# Shaping a minibinder against MoaE

A tryptophan, with its broad aromatic ring, sits on a strand of the molybdenum cofactor biosynthesis protein MoaE from Rhodococcus. This site is the target of a 63-residue minibinder. Every structure here is computed, and every gain or loss is an estimate rather than a measurement.

Target sequence: MTIHPNPPGAAVPFEVGDDICTGSVWVGVDSGPLSVDAAMQWAVLPQCGAIVAFSGVVREASDGCVGVESIDYEVYAAAVTPRLFEISRCALERWPMLGRIVLRHRCGRVELGESSVVVVVSSPHRGDAFEAAEFCIDVLKRTVPVWKLEHSSTESQWVETGVLIETVAESARHWDLDHASSTRTRNRGIS

Starting binder: GVSRAVKEAWDFIGDRYAQQREKLFPGASDEEFKERLIEQAMKIFQLTEEEAKELDIDEIVKR

Predicted complex (target, then binder):
């Protein structure tokens, strides 16, 4: 695969939605379908032998509730894109050997089975890529201000309305406590 | 200054908080609720306290 200095579809100067793109980070909000393939292709670097992708997908089931057919995501790029960038910088500091990080969230209507969020991470070896991808999505879910209107066959309702968000620093601390216990038990010396 | 886009986003978000006030902040006085709204606006939009105070917080509290 070819090394790409700029991600596919990144416009100059952020004509779709104020993407932030550096040599190692590509973050932003999309009104159209997310391309996991484009994100993975961009993440290729000569020093990276691993790429991990996570896709958050709209699914029909929750706590025995009526089946979800679609979700409308209210997203304000002015608030979300800087937060995604902050998460990516935090991850790069924690795993210095990472290659590239893609964090992209969809806005607007997302149908059942479509991706609402994509996380892609490359690294020399798979261990860091898996850990950093998990970190990025876990922190994203606690810190990125998005609101969901779920549509079923019978009604529409806001989900997680009024959820209190954390700062990236707070969320990273919580993540560390959850994983420090696991890391301490395994005694791997990951830090 | 706080941008128009942030102010519009806050009106929507604040309404969500007002609708869930008792669930999120049980028993909170209007003053306590206002303090929590300012804190959330600062976290959501990466605002200073002075910038967050430019938002229409008192109107949200009254809802």
């Amino acid at each position: 695969m070819t090394i790409h200095p700029n991600p596919p579809g990144a416009a100059v100067p952020f004509e779709v939605g104020d993407d932030i793109c550096t040599g190692s980070v590509w973050v932003g909000v999309d009104s159209g379908p997310l391309s996991v393939d484009a994100a993975m292709q961009w993440a290729v670097l000569p020093q990276c032998g691993a790429i991990v992708a996570f896709s958050g997908v709209v699914r029909e089931a929750s706590d025995g509730c009526v089946g979800v057919e679609s979700i409308d995501y209210e997203v304000y790029a002015a608030a979300v894109t800087p937060r995604l960038f902050e998460i990516s910088r935090c991850a790069l500091e924690r795993w210095p050997m990472l290659g590239r990080i893609v964090l992209r969230h969809r806005c607007g209507r997302v149908e059942l089975g479509e991706s609402s969020v994509v996380v892609v991470v490359s690294s020399p070896h798979r261990g860091d890529a898996f850990e950093a991808a998990e970190f990025c999505i876990d922190v994203l879910k606690r810190t990125v201000p998005v609101w969901k209107l779920e549509h079923s066959s019978t009604e529409s309702q806001w989900v997680e309305t009024g959820v209190l968000i954390e700062t990236v620093a707070e969320s990273a601390r919580h993540w560390d406590l959850d994983h420090a216990s696991s890391t301490r038990t395994r005694n791997r010396g990951i830090s | 200054g706080v941008s128009r886009a942030v102010k519009e986003a806050w009106d929507f978000i604040g309404d969500r908080y007002a609708q869930q006030r008792e669930k999120l902040f049980p028993g909170a006085s209007d003053e306590e609720f206002k303090e929590r709204l300012i804190e959330q606006a600062m976290k959501i939009f990466q605002l200073t306290e002075e910038e967050a105070k430019e938002l229409d917080i008192d109107e949200i509290v009254k809802r």

At the start, the binder's first helix lies against the target's Trp147, Trp158 and the loop carrying Leu164, while its second helix reaches Ile165, Arg83 and Glu170. Each trial changes the template, meaning the best binder so far.

## 1. Binder positions 23 and 24

What happens with valine in place of Lys23 and tyrosine in place of Leu24, both in the first helix?

Result: The pair comes out far ahead in the prediction and becomes the template. Lys23 has no steady partner, whereas valine rests against the target's Glu160. Leu24 touches only the target's Leu164; tyrosine spreads across Gly162, Val163 and Leu164 and hydrogen-bonds to Glu160. Fuller coverage of this loop plausibly helps, though the credit cannot be divided.

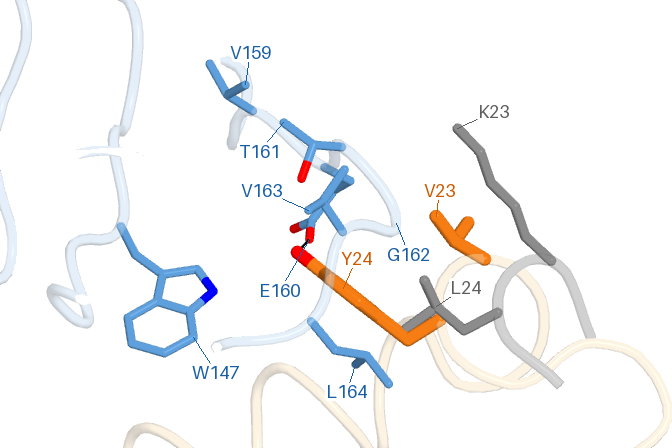
Tyrosine replaces Leu24 and valine replaces Lys23 near target Glu160 and Leu164, with old side chains gray, new ones orange and target residues blue. Each close-up shows one of several predicted models, with close polar atoms joined by dashes; the text goes by what most predictions agree on, which may be fewer bonds.

## 2. Binder position 17

How does the first helix take tryptophan in place of Tyr17?

Result: By the model, this variant is far less likely to bind. Tyrosine lies against the target's Trp147 and Leu164, but with tryptophan no reliable complex emerges. The position may need tyrosine's particular shape.

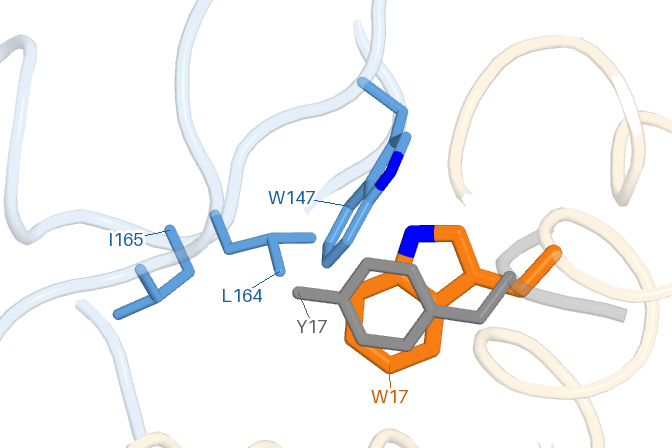
Tryptophan replaces Tyr17 near target Trp147, Leu164 and Ile165.

## 3. Binder positions 25 and 45

What about valine in place of Phe25, in a loop, and tyrosine in place of Phe45, in the second helix?

Result: Together they are predicted to weaken binding. Phe25 rests on the target's Leu164 and Phe45 on its Ala79, and the replacements only graze those partners. Either loss of nonpolar contact could be responsible.

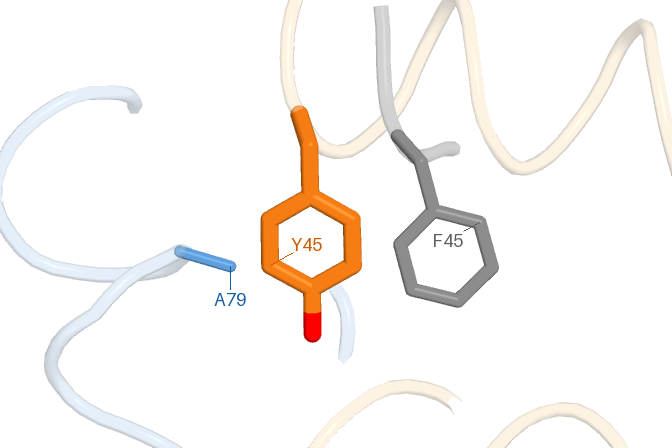
Tyrosine replaces Phe45 near target Ala79.

## 4. Binder position 24

What does arginine in place of Tyr24 do?

Result: It falls far behind in the prediction. Tyrosine covers the target's Gly162 to Leu164 and hydrogen-bonds to Glu160, while the arginine variant cannot be placed with confidence. A flexible, charged chain is probably a poor substitute for a ring on this largely nonpolar stretch.

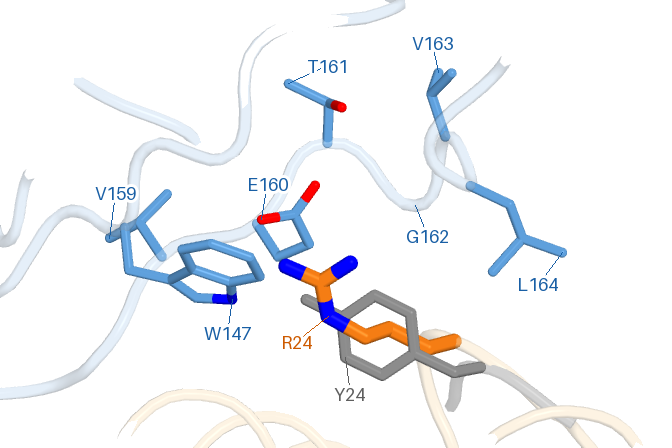
Arginine replaces Tyr24 near target Glu160, Gly162, Val163 and Leu164.

## 5. Binder positions 9 and 17

How does the first helix fare with leucine in place of Ala9 and arginine in place of Tyr17?

Result: The changes are predicted to weaken binding greatly. In the template, Ala9 meets the target's Tyr76, and Tyr17 meets Trp147 and Leu164. The variant has no dependable pose, so the structure cannot tell us which change matters.

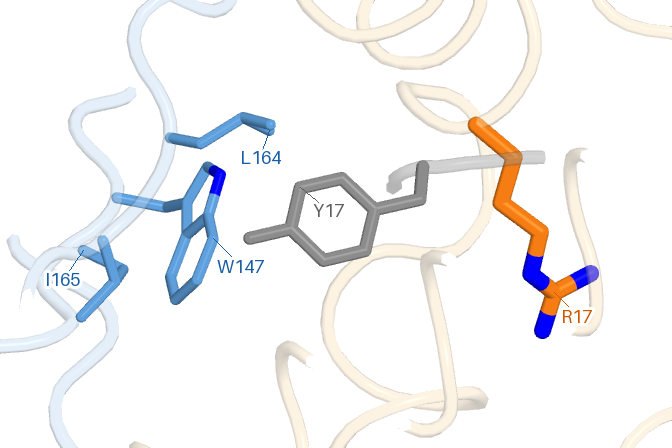
Arginine replaces Tyr17, overlaid on the template's pose near target Trp147, Leu164 and Ile165.

## 6. Binder position 17

And arginine in place of Tyr17 on its own?

Result: Binding again becomes far less likely, by the model. No convincing pose replaces the one with tyrosine against the target's Trp147 and Leu164, perhaps because a charge fits these hydrophobic neighbours poorly. Arginine alone can account for the previous outcome, leaving leucine at position 9 unjudged.

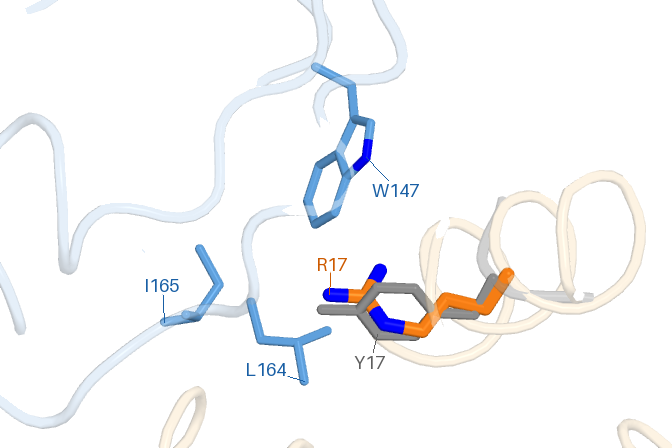
Arginine alone replaces Tyr17, overlaid on the template's pose near target Trp147, Leu164 and Ile165.

## 7. Binder positions 12 and 36

What follows from tyrosine in place of Phe12, in the first helix, and isoleucine in place of Arg36, in the second?

Result: This design comes out far behind in the prediction. Phe12 touches the target's Glu74, Tyr76, Trp147 and Trp158. Tyrosine hydrogen-bonds to Glu74 and reaches Pro13 and Phe14, but leaves both tryptophans. Position 36 only brushes the target's Leu164 either way. The binder's Tyr17 and Tyr24 also lose Leu164, suggesting a shift that the new contacts do not repay.

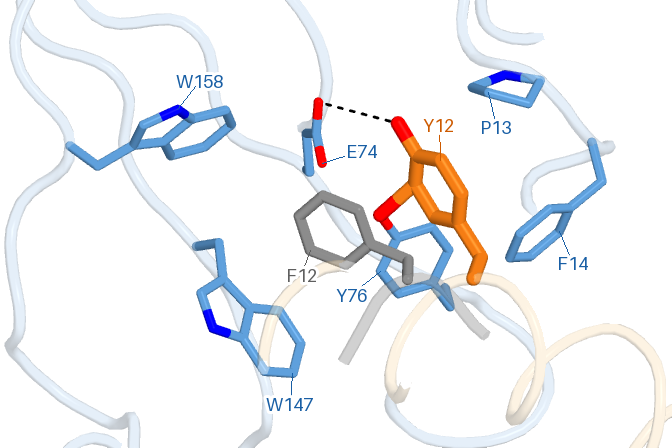
Tyrosine replaces Phe12 among target Pro13, Phe14, Glu74, Tyr76, Trp147 and Trp158.

## 8. Binder positions 36 and 43

How does the second helix respond to leucine in place of Arg36 and proline in place of Lys43?

Result: A large weakening of binding is predicted, with no trustworthy pose. Arg36 hardly meets the target, but Lys43 forms a salt bridge with its Glu170, touches Thr167 and makes a backbone hydrogen bond to Arg83. Proline removes the charge and tends to disrupt helices, making it the likelier, though unproven, cause.

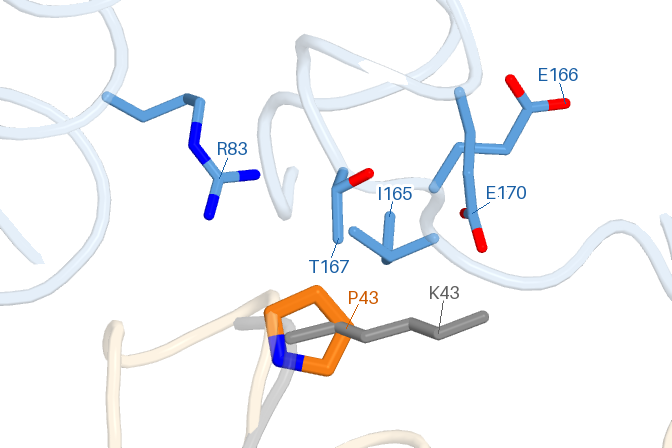
Proline replaces Lys43, overlaid on the template's pose near target Arg83, Thr167 and Glu170.

## 9. Binder positions 12 and 16

What happens in the first helix with glycine in place of Phe12 and lysine in place of Arg16?

Result: The pair comes out ahead in the prediction and is the new template. Glycine gives up nearly all of Phe12's contacts. Arg16 lies on the target's Trp147 and Trp158 and pairs with Glu160; lysine keeps Trp147 and forms its salt bridge with Glu74. The binder's Ile13 gains target Tyr76, while Tyr17 loosens from Trp147 and Leu164. Removing the ring may let lysine reach Glu74, but neither change is tested alone.

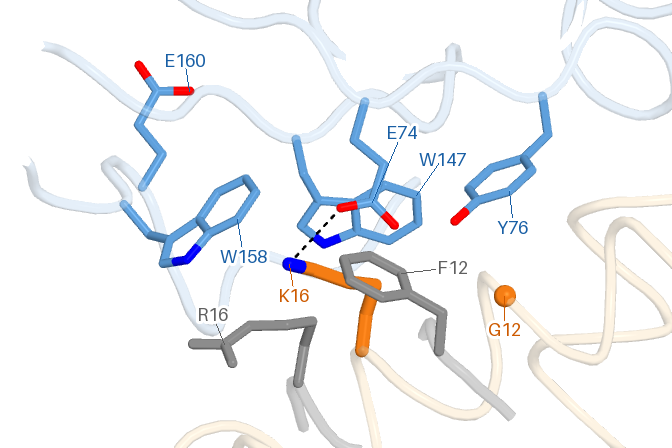
Lysine replaces Arg16 and glycine replaces Phe12 near target Glu74, Tyr76, Trp147, Trp158 and Glu160.

## 10. Binder position 13

What is the effect of glutamate in place of Ile13, in the first helix?

Result: The model makes this variant far less likely to bind. Isoleucine sits against the target's Tyr76 and Trp147, and with glutamate the placement becomes uncertain. Burying a negative charge against those rings, near the target's Glu74, is probably costly.

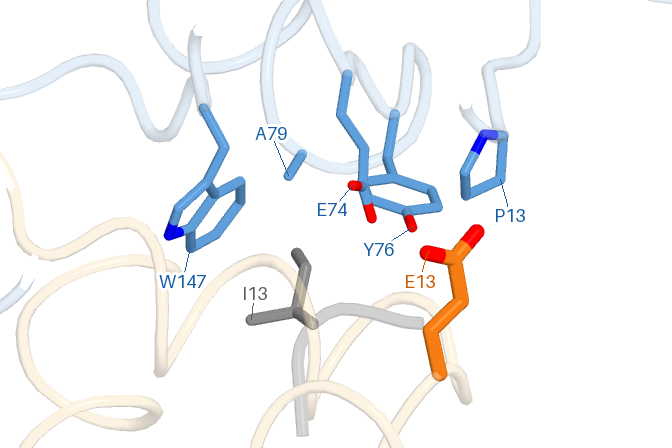
Glutamate replaces Ile13, overlaid on the template's pose near target Glu74, Tyr76 and Trp147.

## 11. Binder position 46

What about aspartate in place of Gln46, in the loop after the second helix?

Result: This change is predicted to strengthen binding and joins the template. Glutamine hydrogen-bonds to the target's Glu86, whereas aspartate forms a salt bridge with its Arg83. The backbone of the binder's Ile44 also gains a hydrogen bond to Arg83. These gains apparently outweigh the repulsion from nearby Glu86.

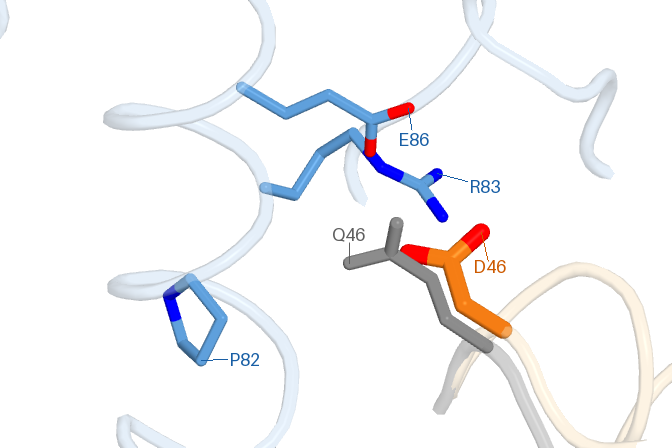
Aspartate replaces Gln46 near target Arg83 and Glu86.

## 12. Binder positions 20 and 24

How does the first helix do with arginine in place of both Gln20 and Tyr24?

Result: It lands far behind in the prediction. Gln20 already touches the target's Glu160, and both arginines form salt bridges there. Lost, however, are Tyr24's contacts with target Gly162 and Leu164 and its hydrogen bond, which in this template goes to Trp147. As trial 4 also suggests, charge seems unable to replace the ring.

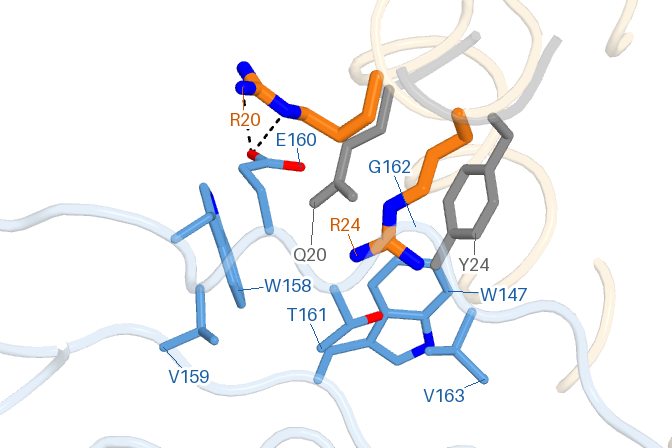
Arginines replace Gln20 and Tyr24 near target Trp147, Glu160 and Gly162.

## 13. Binder positions 24 and 46

What comes of phenylalanine in place of Tyr24 and serine in place of Asp46?

Result: The combination is predicted to weaken binding sharply. Phenylalanine still covers the target's loop but has no hydroxyl to bond with Trp147, and serine gives up the salt bridge to Arg83. The binder's Lys16 and Gln20 also slip from target Trp158 and Glu160, respectively. Either polar loss, or both, may explain the drop.

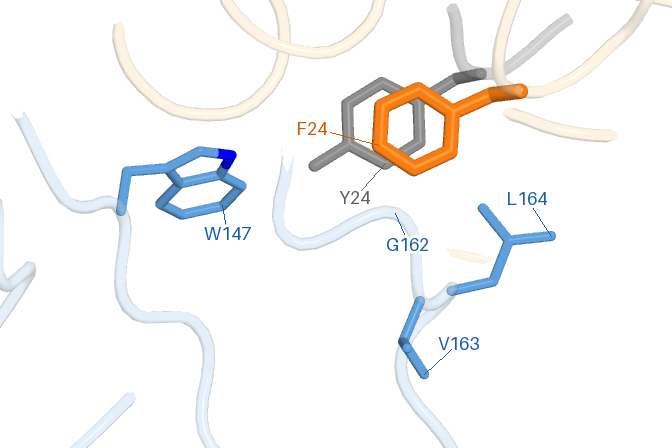
Phenylalanine replaces Tyr24 near target Trp147, Gly162, Val163 and Leu164.

## 14. Binder position 16

How does phenylalanine in place of Lys16 compare?

Result: It is less likely to bind, by the model. Both side chains lie against the target's Trp147 and Trp158, but only lysine pairs with Glu74. The binder's Tyr17 and Ile44 gain some packing, apparently too little to offset the lost salt bridge.

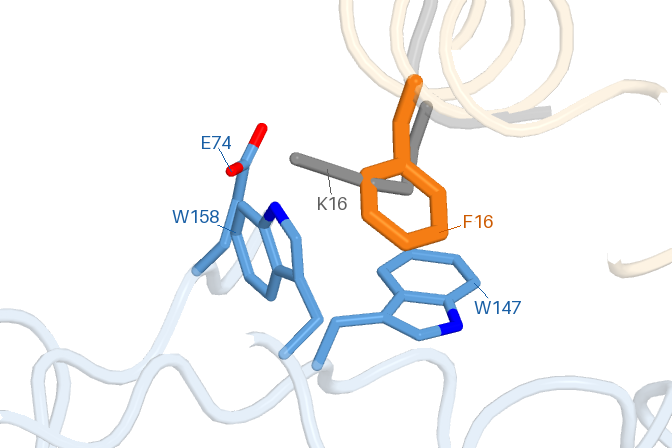
Phenylalanine replaces Lys16 near target Glu74, Trp147 and Trp158.

## 15. Binder positions 17 and 25

What happens with methionine in place of Tyr17 and arginine in place of Phe25?

Result: The prediction puts this design far behind. Tyr17 only skims the target in this template, while Phe25 rests on its Leu164; neither replacement holds a lasting contact. The binder's Arg36 picks up Leu164, but Gln20 loses target Glu160 and Tyr24 loses Gly162. The hold on the loop seems to loosen, through either change or both.

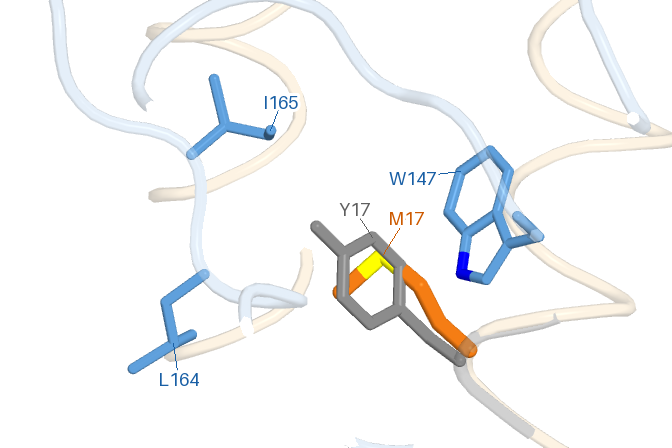
Methionine replaces Tyr17 near target Trp147, Leu164 and Ile165.

## 16. Binder positions 17 and 38

What about isoleucine in place of Tyr17 and, in the second helix, phenylalanine in place of Ile38?

Result: By the model, the variant is far less likely to bind. Position 17 touches the target's Trp147 only lightly before and after, and position 38 has no steady partner in either form. The binder's Gln20 loses target Glu160, while Lys43 gains Ile165. These small shifts do not explain so large a fall.

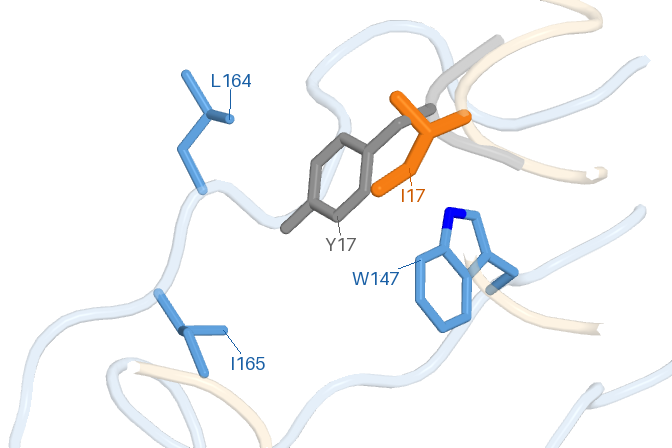
Isoleucine replaces Tyr17 near target Trp147, Leu164 and Ile165.

## What the target asks of a binder

The best design is the template from trial 11, carrying Gly12, Lys16, Val23, Tyr24 and Asp46. It comes out far ahead of the start in the prediction, with a confidently modelled interface.

Final binder: GVSRAVKEAWDGIGDKYAQQREVYFPGASDEEFKERLIEQAMKIFDLTEEEAKELDIDEIVKR

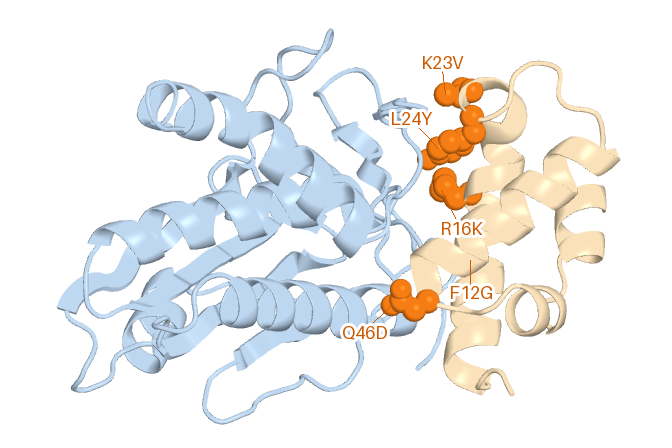
The final complex shows the target in pale blue, the binder in pale orange and the side chains that differ from the start as orange spheres.

The predictions favor nonpolar cover for the target's hydrophobic patches: the binder's Ala9 and Ile13 on Tyr76, Ile13 also on Trp147, Phe25 on Leu164, Ile44 on Ile165 and Phe45 on Ala79. At binder position 24 they favor tyrosine, whose ring covers the target's loop while its hydroxyl makes a hydrogen bond. The binder's Gln20 and Val23 rest against target Glu160, and Gln40 hydrogen-bonds to the backbone of target Ile165.

Around this packing, they favor matched charges: the binder's Lys16, accompanied by Gly12, toward target Glu74, Lys43 toward Glu170, and Asp46 toward Arg83.

They disfavor glutamate at binder position 13, phenylalanine at 16, arginine at 24 and probably proline at 43. Tyr17 is best kept despite its light final contact, since every variant that replaces it comes out far behind in the prediction.